# Helix packing and strand pairing on a universal stress protein

A site that combines nonpolar side chains with an exposed strand edge poses two chemical problems at once. A binder must cover the nonpolar surface with groups of matching shape, and must also supply hydrogen-bond partners for the backbone it shields from water. The universal stress protein of Nocardioides presented such a site to a 63-residue minibinder. All structures and binding outcomes described here were predicted by computation, and none came from an assay.

Target sequence: MTVITGTDGSERAERAVTTAAGVALALGQPLVVVTVHREFGGETFGRLDEEQLMHPSEHAGAIANQSARRVVEEFPGLVAEGRAYAGKPAEGLLLAAADVDASLIVVGNRRVQGAGRVLGSIASEVTRQAPCDVYIAHTQE

Starting binder sequence: MREFSRSEEERERERERERERERDRRFARLLLVIRRWHALGLLKSTILYRRARGKMEIVYVAD

Predicted complex (target, then binder):
């Protein structure tokens, strides 16, 4: 059984990853950190862009792997890896969950100021379609 | 000595019940972890959803 979470590399997303890592360790389950990228038609580009261009899947993989390495160092005993998925963020998380037969998806969410708690589009889509339990980690502050 | 043969349907139903019990135990452990960490001040307000058969159920952890 595996815990899934996502990151875009932002500080806010990384706080959710830290929460997911702690939960995964406490449950004795491995963590898979997912970064989702858009497939852009015509990934090949002009000469000037080739030297600095990283393929979307390579860039997403690098973000996910760096996040996984960070939490493995922070949480002794945790097994974690990074993976890249293409598509929309919620779609990618759901594909990853199916791929590893996930027991839990951890999704970050912000509170909406003055209006109380409102699920963002990613959290809303995941909770609607997830094949497993979902934990909404608050990432604000 | 008695014969203990069972139908394949009974064995399948028993496996299904075992899987449900395992899911219940896993969820109970998850809930304990979340509640403990919230009580220790390590988590902020959170929402935990339980995937039941055909449904997603909300389980609130205290603010």
């Amino acid at each position: 059984m595996t815990v899934i979470t996502g990151t875009d590399g932002s500080e806010r997303a990384e706080r959710a990853v830290t929460t997911a890592a702690g939960v995964a360790l406490a449950l004795g389950q491995p963590l898979v950190v997912v970064t989702v990228h858009r497939e852009f038609g015509g990934e090949t580009f002009g000469r000037l862009d080739e030297e600095q261009l990283m393929h979307p899947s390579e860039h997403a993989g690098a973000i996910a792997n760096q996040s996984a390495r960070r939490v493995v160092e922070e949480f002794p005993g945790l097994v974690a890896e990074g993976r890249a998925y293409a598509g929309k963020p919620a779609e990618g998380l759901l594909l990853a969950a199916a791929d590893v037969d996930a027991s839990l998806i951890v999704v970050g969410n912000r509170r909406v100021q003055g209006a109380g708690r409102v699920l963002g589009s990613i959290a809303s889509e995941v909770t609607r379609q997830a094949p497993c339990d979902v934990y909404i980690a608050h990432t604000q502050e | 000595m008695r014969e203990f043969s069972r139908s394949e349907e009974e064995r399948e139903r028993e496996r299904e019940r075992e899987r449900e019990r395992e899911r219940d135990r896993r969820f109970a452990r998850l809930l304990l972890v979340i509640r403990r960490w919230h009580a220790l001040g390590l988590l902020k307000s959170t929402i935990l959803y339980r995937r039941a058969r055909g449904k997603m159920e909300i389980v609130y952890v205290a603010d």

Initially, the binder's helix lay against target residues including Val23, Ala26 and Leu27, while its first strand paired with the target backbone at Val134 and Ile136. Each trial mutated the best design so far, called the template. Residues below belong to the binder unless assigned to the target.

## The strands and the helix face

In trial 1, L43E with M56F came out behind in the prediction. Leu43 had only grazed target Thr19 and Tyr135, whereas Glu43 hydrogen-bonded to that threonine. Phe56 kept the methionine's contact with target Thr127 and also reached target Arg128. These added contacts did not explain the decline, and neither mutation was tested alone.

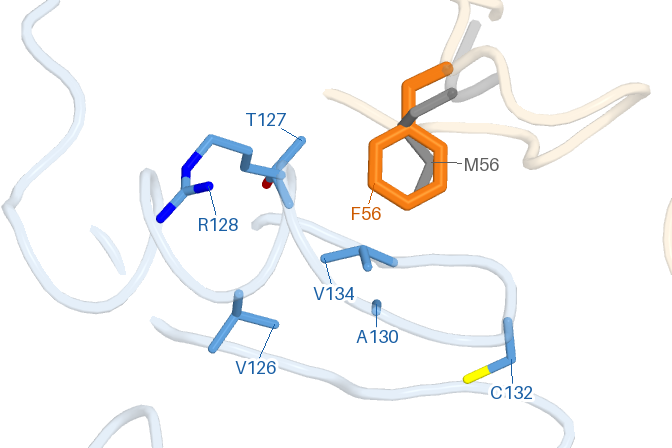
M56F beside target Thr127 and Arg128, with the old side chain in gray, the new one in orange and target residues in blue. The close-ups each come from a single predicted structure, whose polar contacts are dashed; a bond that most other predictions lack is treated as absent in the text.

Trial 2 combined I34F and L48I, and predicted affinity was far lower. Ile34 and Leu48 had both rested against target Tyr135, but the mutant could not be placed reliably on the target. A bulky ring or a shifted branch point may have disrupted the fit around that tyrosine.

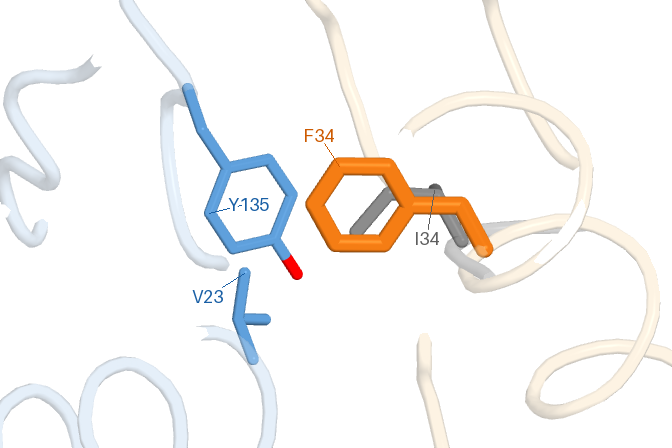
I34F with target Val23 and Tyr135.

Y49K, in trial 3, was strongly disfavored by the calculation. Tyr49 had covered target Thr127, Val134 and Ile136 while pairing its backbone with that valine. With lysine, no dependable binding arrangement emerged. A flexible, charged chain was probably a poor substitute for a broad ring over this largely nonpolar patch.

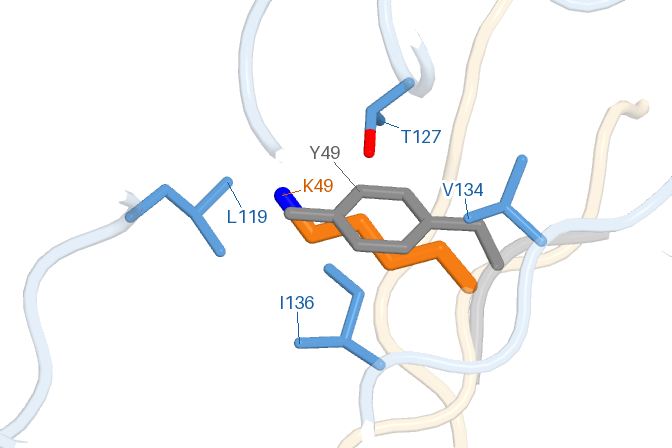
Y49K among target Thr127, Val134 and Ile136.

Trial 4 introduced W37F and T46S, which came out ahead in the prediction and entered the template. Phe37 covered target Gly22, Val23 and Ala26, as tryptophan had, while Ser46 kept the contact with target Tyr135 and added a hydrogen bond to it. Val33 and Ile34 now reached target Val23, and Ser45 paired its backbone with target His138. The smaller ring may have let the helix settle closer, although the benefit could not be assigned to either mutation.

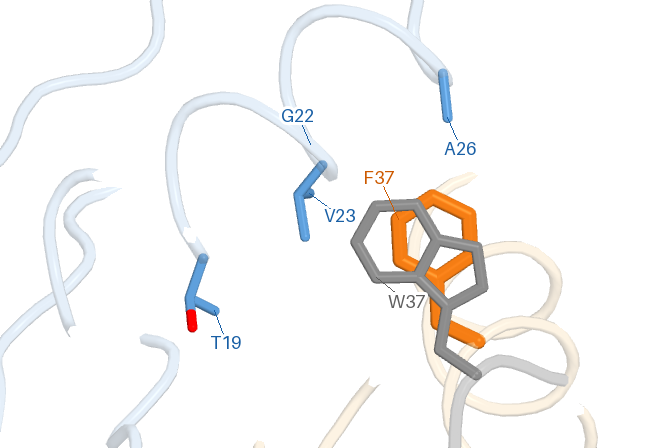
W37F facing target Gly22, Val23 and Ala26.

In trial 5, R26I and L30I left predicted affinity essentially unchanged and were not retained. Ile26 still met target Met1, Ile30 still met target Leu27 and Leu104, and Val33 gained a contact with target Leu27. On this template, the two branched replacements were tolerated together.

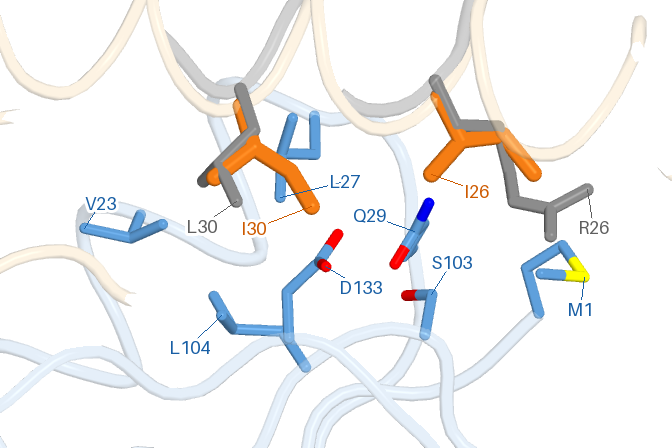
R26I and L30I near target Met1, Leu27 and Leu104.

## The loops and the strand edge

Trial 6 paired K44E with R51K and came out level with the template, which was kept. Residue 44 moved from target His138 to target Gln140, while Lys51 reproduced the arginine's contacts with target Ala130 through Asp133. Ile47 exchanged target Val112 for target His138, and Ser45 lost target Gln113. The result could have reflected either two neutral mutations or opposing effects.

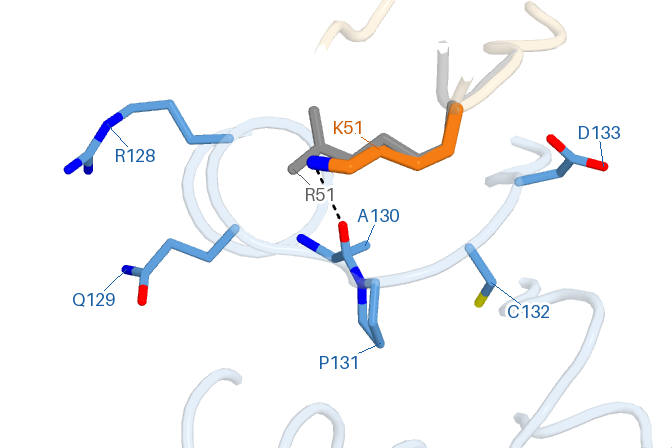
R51K alongside target Ala130, Pro131, Cys132 and Asp133.

A62T, in trial 7, made no appreciable difference to the prediction and was set aside. The backbone hydrogen bond from Ala62 to target Gln113 disappeared, and threonine found no lasting partner. Ser45 also lost target His138, while Leu30 gained target Asp133. The bond near the binder's terminus therefore seemed dispensable or readily compensated.

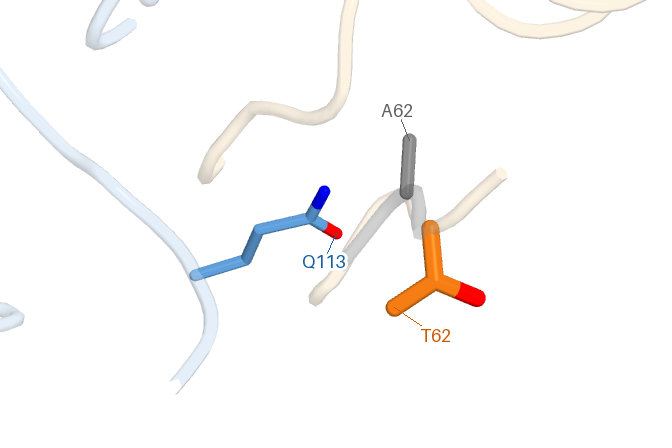
A62T with target Gln113.

Trial 8 tested R51K alone, and predicted affinity was higher, so Lys51 joined the template. Like arginine, it hydrogen-bonded to the backbone of target Ala130, touched target Cys132 and bonded through its own backbone to target Asp133. Its packing against target Pro131 lapsed in this model, as did the contacts of Ser45 with target His138. The contacts thus offered no clear reason for the gain, but the result suggested that K44E had offset it in trial 6.

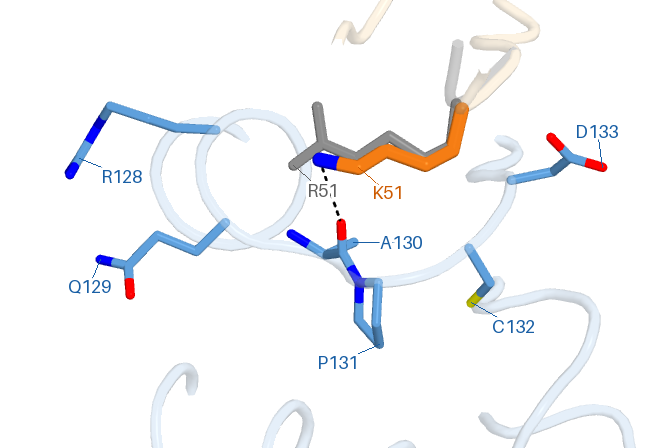
R51K near target Ala130, Cys132 and Asp133.

## The helix and its adjoining loop

The mutation in trial 9, I34L, was favored by the calculation and carried forward. Leucine bridged target Val23 and Tyr135, as isoleucine had, but its surroundings rearranged. Leu43 and the Ser45 backbone engaged target Tyr135 in place of Ser46, and Leu30 shifted from target Leu27 to target Asp133. Moving the branch point away from the backbone plausibly improved the fit without adding volume, and leucine also generally suits a helix better.

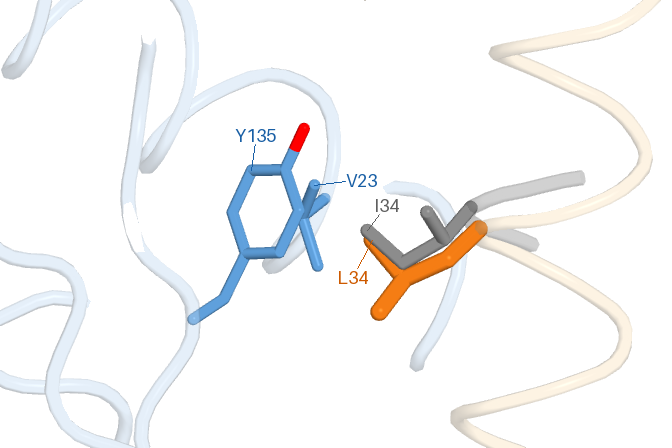
I34L with target Val23 and Tyr135.

With F27Y and K44H, trial 10 fell far behind in the prediction. Phe27 had lain against target Asp133, which Tyr27 scarcely reached. Lys44 had touched target His138 and made a backbone hydrogen bond to target Gln113; His44 instead touched target Gln140 and bonded to target Arg111. Either weaker helix packing or the altered loop could have been responsible.

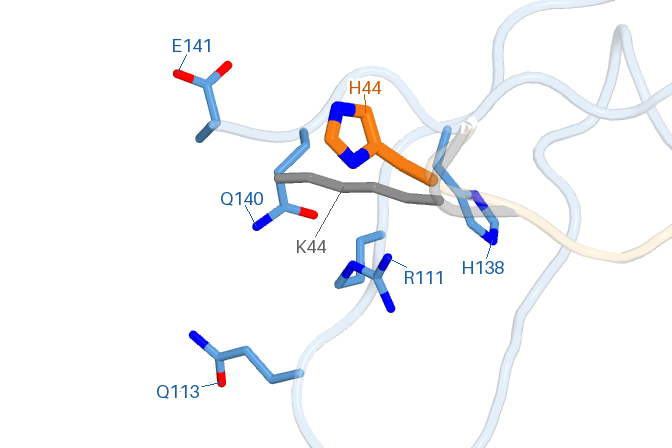
K44H among target Arg111, Gln113, His138 and Gln140.

Trial 11 isolated K44E, which lowered predicted affinity. Glutamate packed against and hydrogen-bonded to target Gln140, giving up the lysine's contacts with target Gln113 and His138, while Leu34 lost target Val23. Both replacements tried at position 44 had thus turned toward the same glutamine, suggesting that lysine held the loop in a more suitable position.

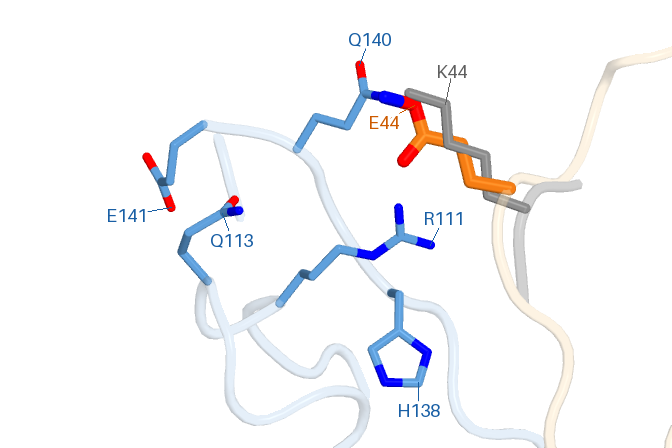
K44E near target Gln113, His138 and Gln140.

In trial 12, R26L with I58D was heavily disfavored by the calculation. Leu26 kept target Met1 and added target Ser103, while residue 58 had no persistent target contact before or after. Leu30, Leu34 and Leu43 lost their respective contacts with target Asp133, Val23 and Tyr135. Aspartate might have destabilized the binder's second strand, but this trial could not separate the two mutations.

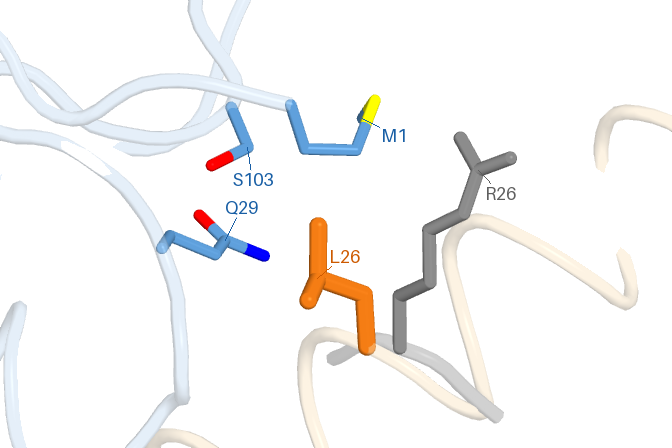
R26L beside target Met1, Gln29 and Ser103.

## Side chains along the strand, loop and helix

Predicted affinity in trial 13, which introduced I47L, was about the same, and Ile47 stayed. Leucine preserved the backbone pairing with target Ile136 and the packing against it and target Arg117, but lost target Val112. Either aliphatic shape appeared adequate while the strand remained paired.

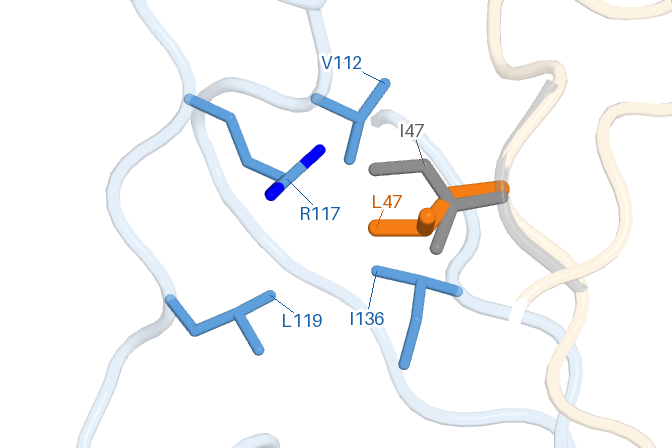
I47L among target Val112, Arg117 and Ile136.

V33I came out behind in the prediction in trial 14. Isoleucine touched target Ala26 and Leu27, as valine had, yet Leu30, Leu34 and Leu43 lost the same contacts as in trial 12. New hydrogen bonds from Lys44 and Ser46 did not compensate. The extra carbon may have wedged the helix away from its preferred position.

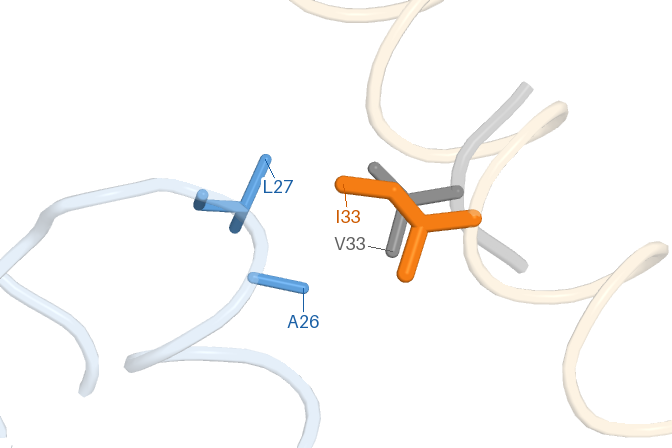
V33I facing target Ala26 and Leu27.

Trial 15 made S45P, and the calculation disfavored it. Ser45 had touched target Val112 and Tyr135, hydrogen-bonding through its backbone to that tyrosine and through its hydroxyl to the backbone of target Ile136. Proline, which has neither an amide hydrogen nor a hydroxyl, merely rested against target Gln113. Losing these polar anchors probably contributed, and the same leucine contacts again lapsed.

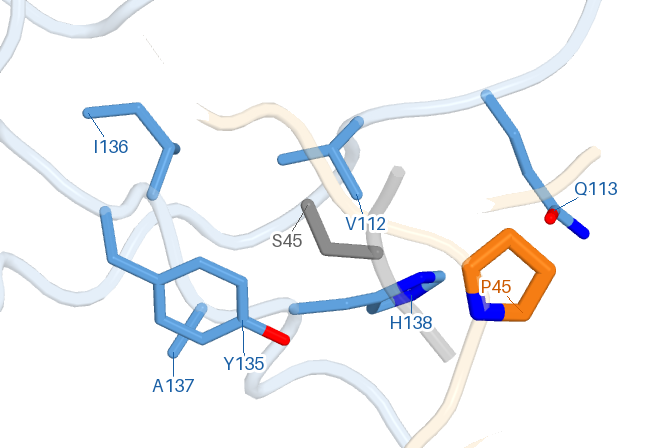
S45P near target Val112, Gln113, Tyr135 and Ile136.

In trial 16, R26L alone gave a much lower predicted affinity, so I58D was not needed for a decline like that of trial 12. Leucine still touched target Met1, but Leu30, Val33 and Leu34 lost target Asp133, Leu27 and Val23, respectively. The cost appeared to lie further along the helix, since the local contact did not explain it.

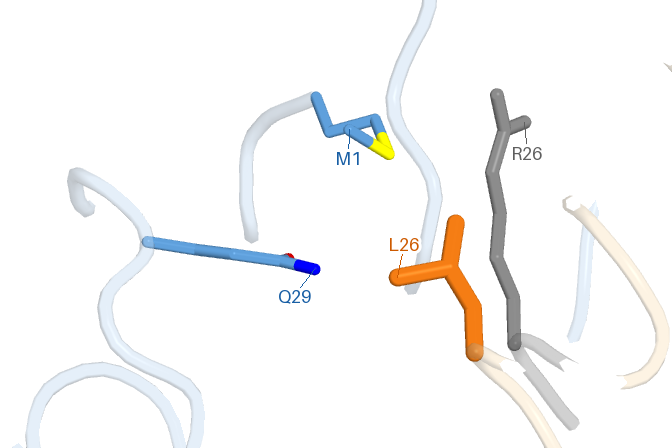
R26L with target Met1 and Gln29.

Trial 17 placed R26V at the same position and finished behind the template in the prediction. Valine also retained target Met1, while Leu30, Leu34 and Leu43 lost packing. Arginine may have helped to position the helix in this template. It could not be called indispensable, however, because R26I had been tolerated alongside L30I on an earlier one.

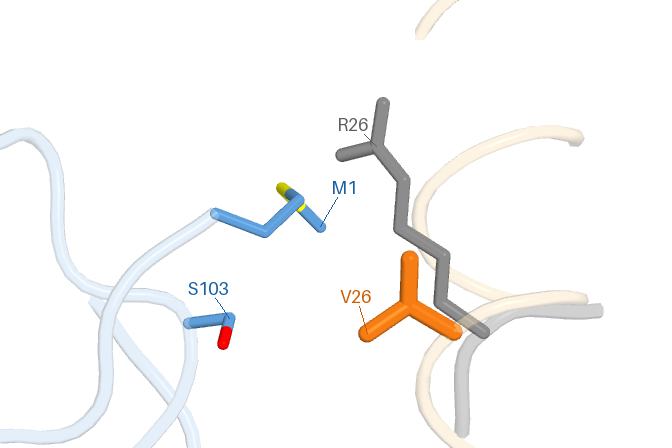
R26V beside target Met1 and Ser103.

S45M, in trial 18, lowered predicted affinity. Methionine only brushed target Arg117 and His138, replacing none of the serine's hydrogen bonds, and Leu34 lost target Val23. Together with the proline result, this suggested that the position suited a small polar residue able to bond to the target strand.

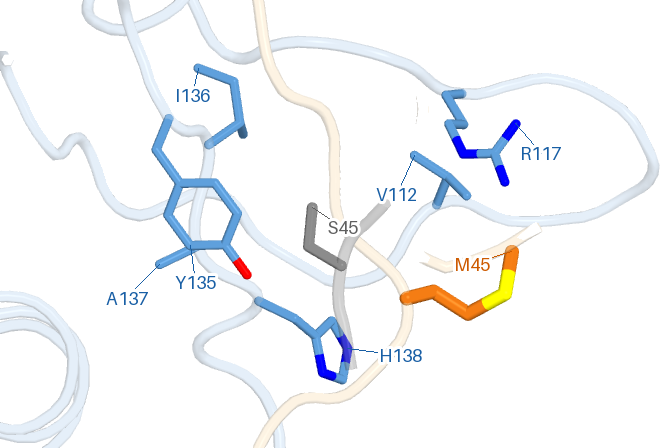
S45M among target Arg117, Tyr135, Ile136 and His138.

Trial 19 introduced R29H, which the calculation neither favored nor disfavored, and Arg29 was kept. Histidine lay against target Leu27 just as arginine had. Leu30 regained that same target residue, while Ile47 lost target Arg117. Either a ring or a long side chain seemed able to supply the packing at position 29.

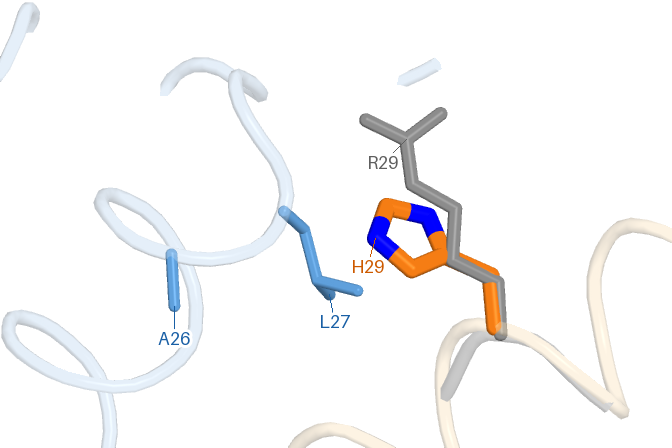
R29H near target Ala26 and Leu27.

## The assembled interface

The best design overall was the template established in trial 9, carrying I34L, W37F, T46S and R51K. It came out far ahead of the starting binder in the prediction, and its interface was modelled with confidence.

Final binder sequence: MREFSRSEEERERERERERERERDRRFARLLLVLRRFHALGLLKSSILYRKARGKMEIVYVAD

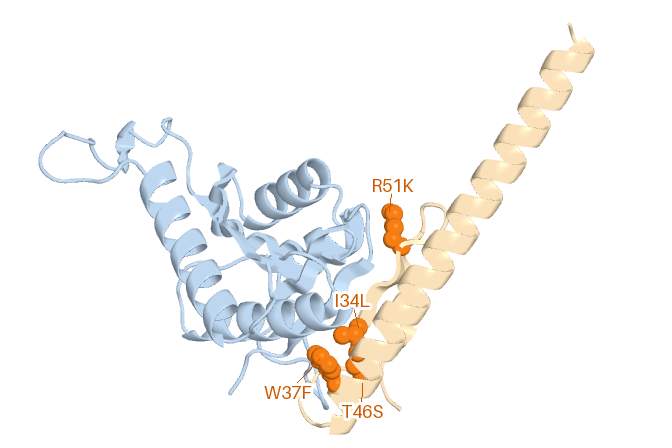
The final complex, with the target in pale blue, the binder in pale orange and side chains that differ from the start as orange spheres.

The predictions favored a closely fitted nonpolar helix face: valine at 33 against target Ala26 and Leu27, leucine at 34 between target Val23 and Tyr135, and phenylalanine at 37, introduced together with Ser46, over target Gly22 and Val23. Along the strand, they favored backbone pairing supported by an aliphatic residue at 47, Leu48 against target Tyr135, the Tyr49 ring over target Val134 and Ile136, and lysine at 51 bonding to target Ala130. In the loop, Lys44 and the small, hydrogen-bonding Ser45 were preferred.

The calculations argued against extra bulk at 33, glutamate at 44, proline or methionine at 45, lysine at 49, and leucine or valine in place of Arg26. I34F with L48I, and F27Y with K44H, were strongly disfavored but tested only as pairs. More broadly, the predictions favored preserving the packing around target Val23, Asp133 and Tyr135, which often eroded even when a mutated residue kept its own contacts.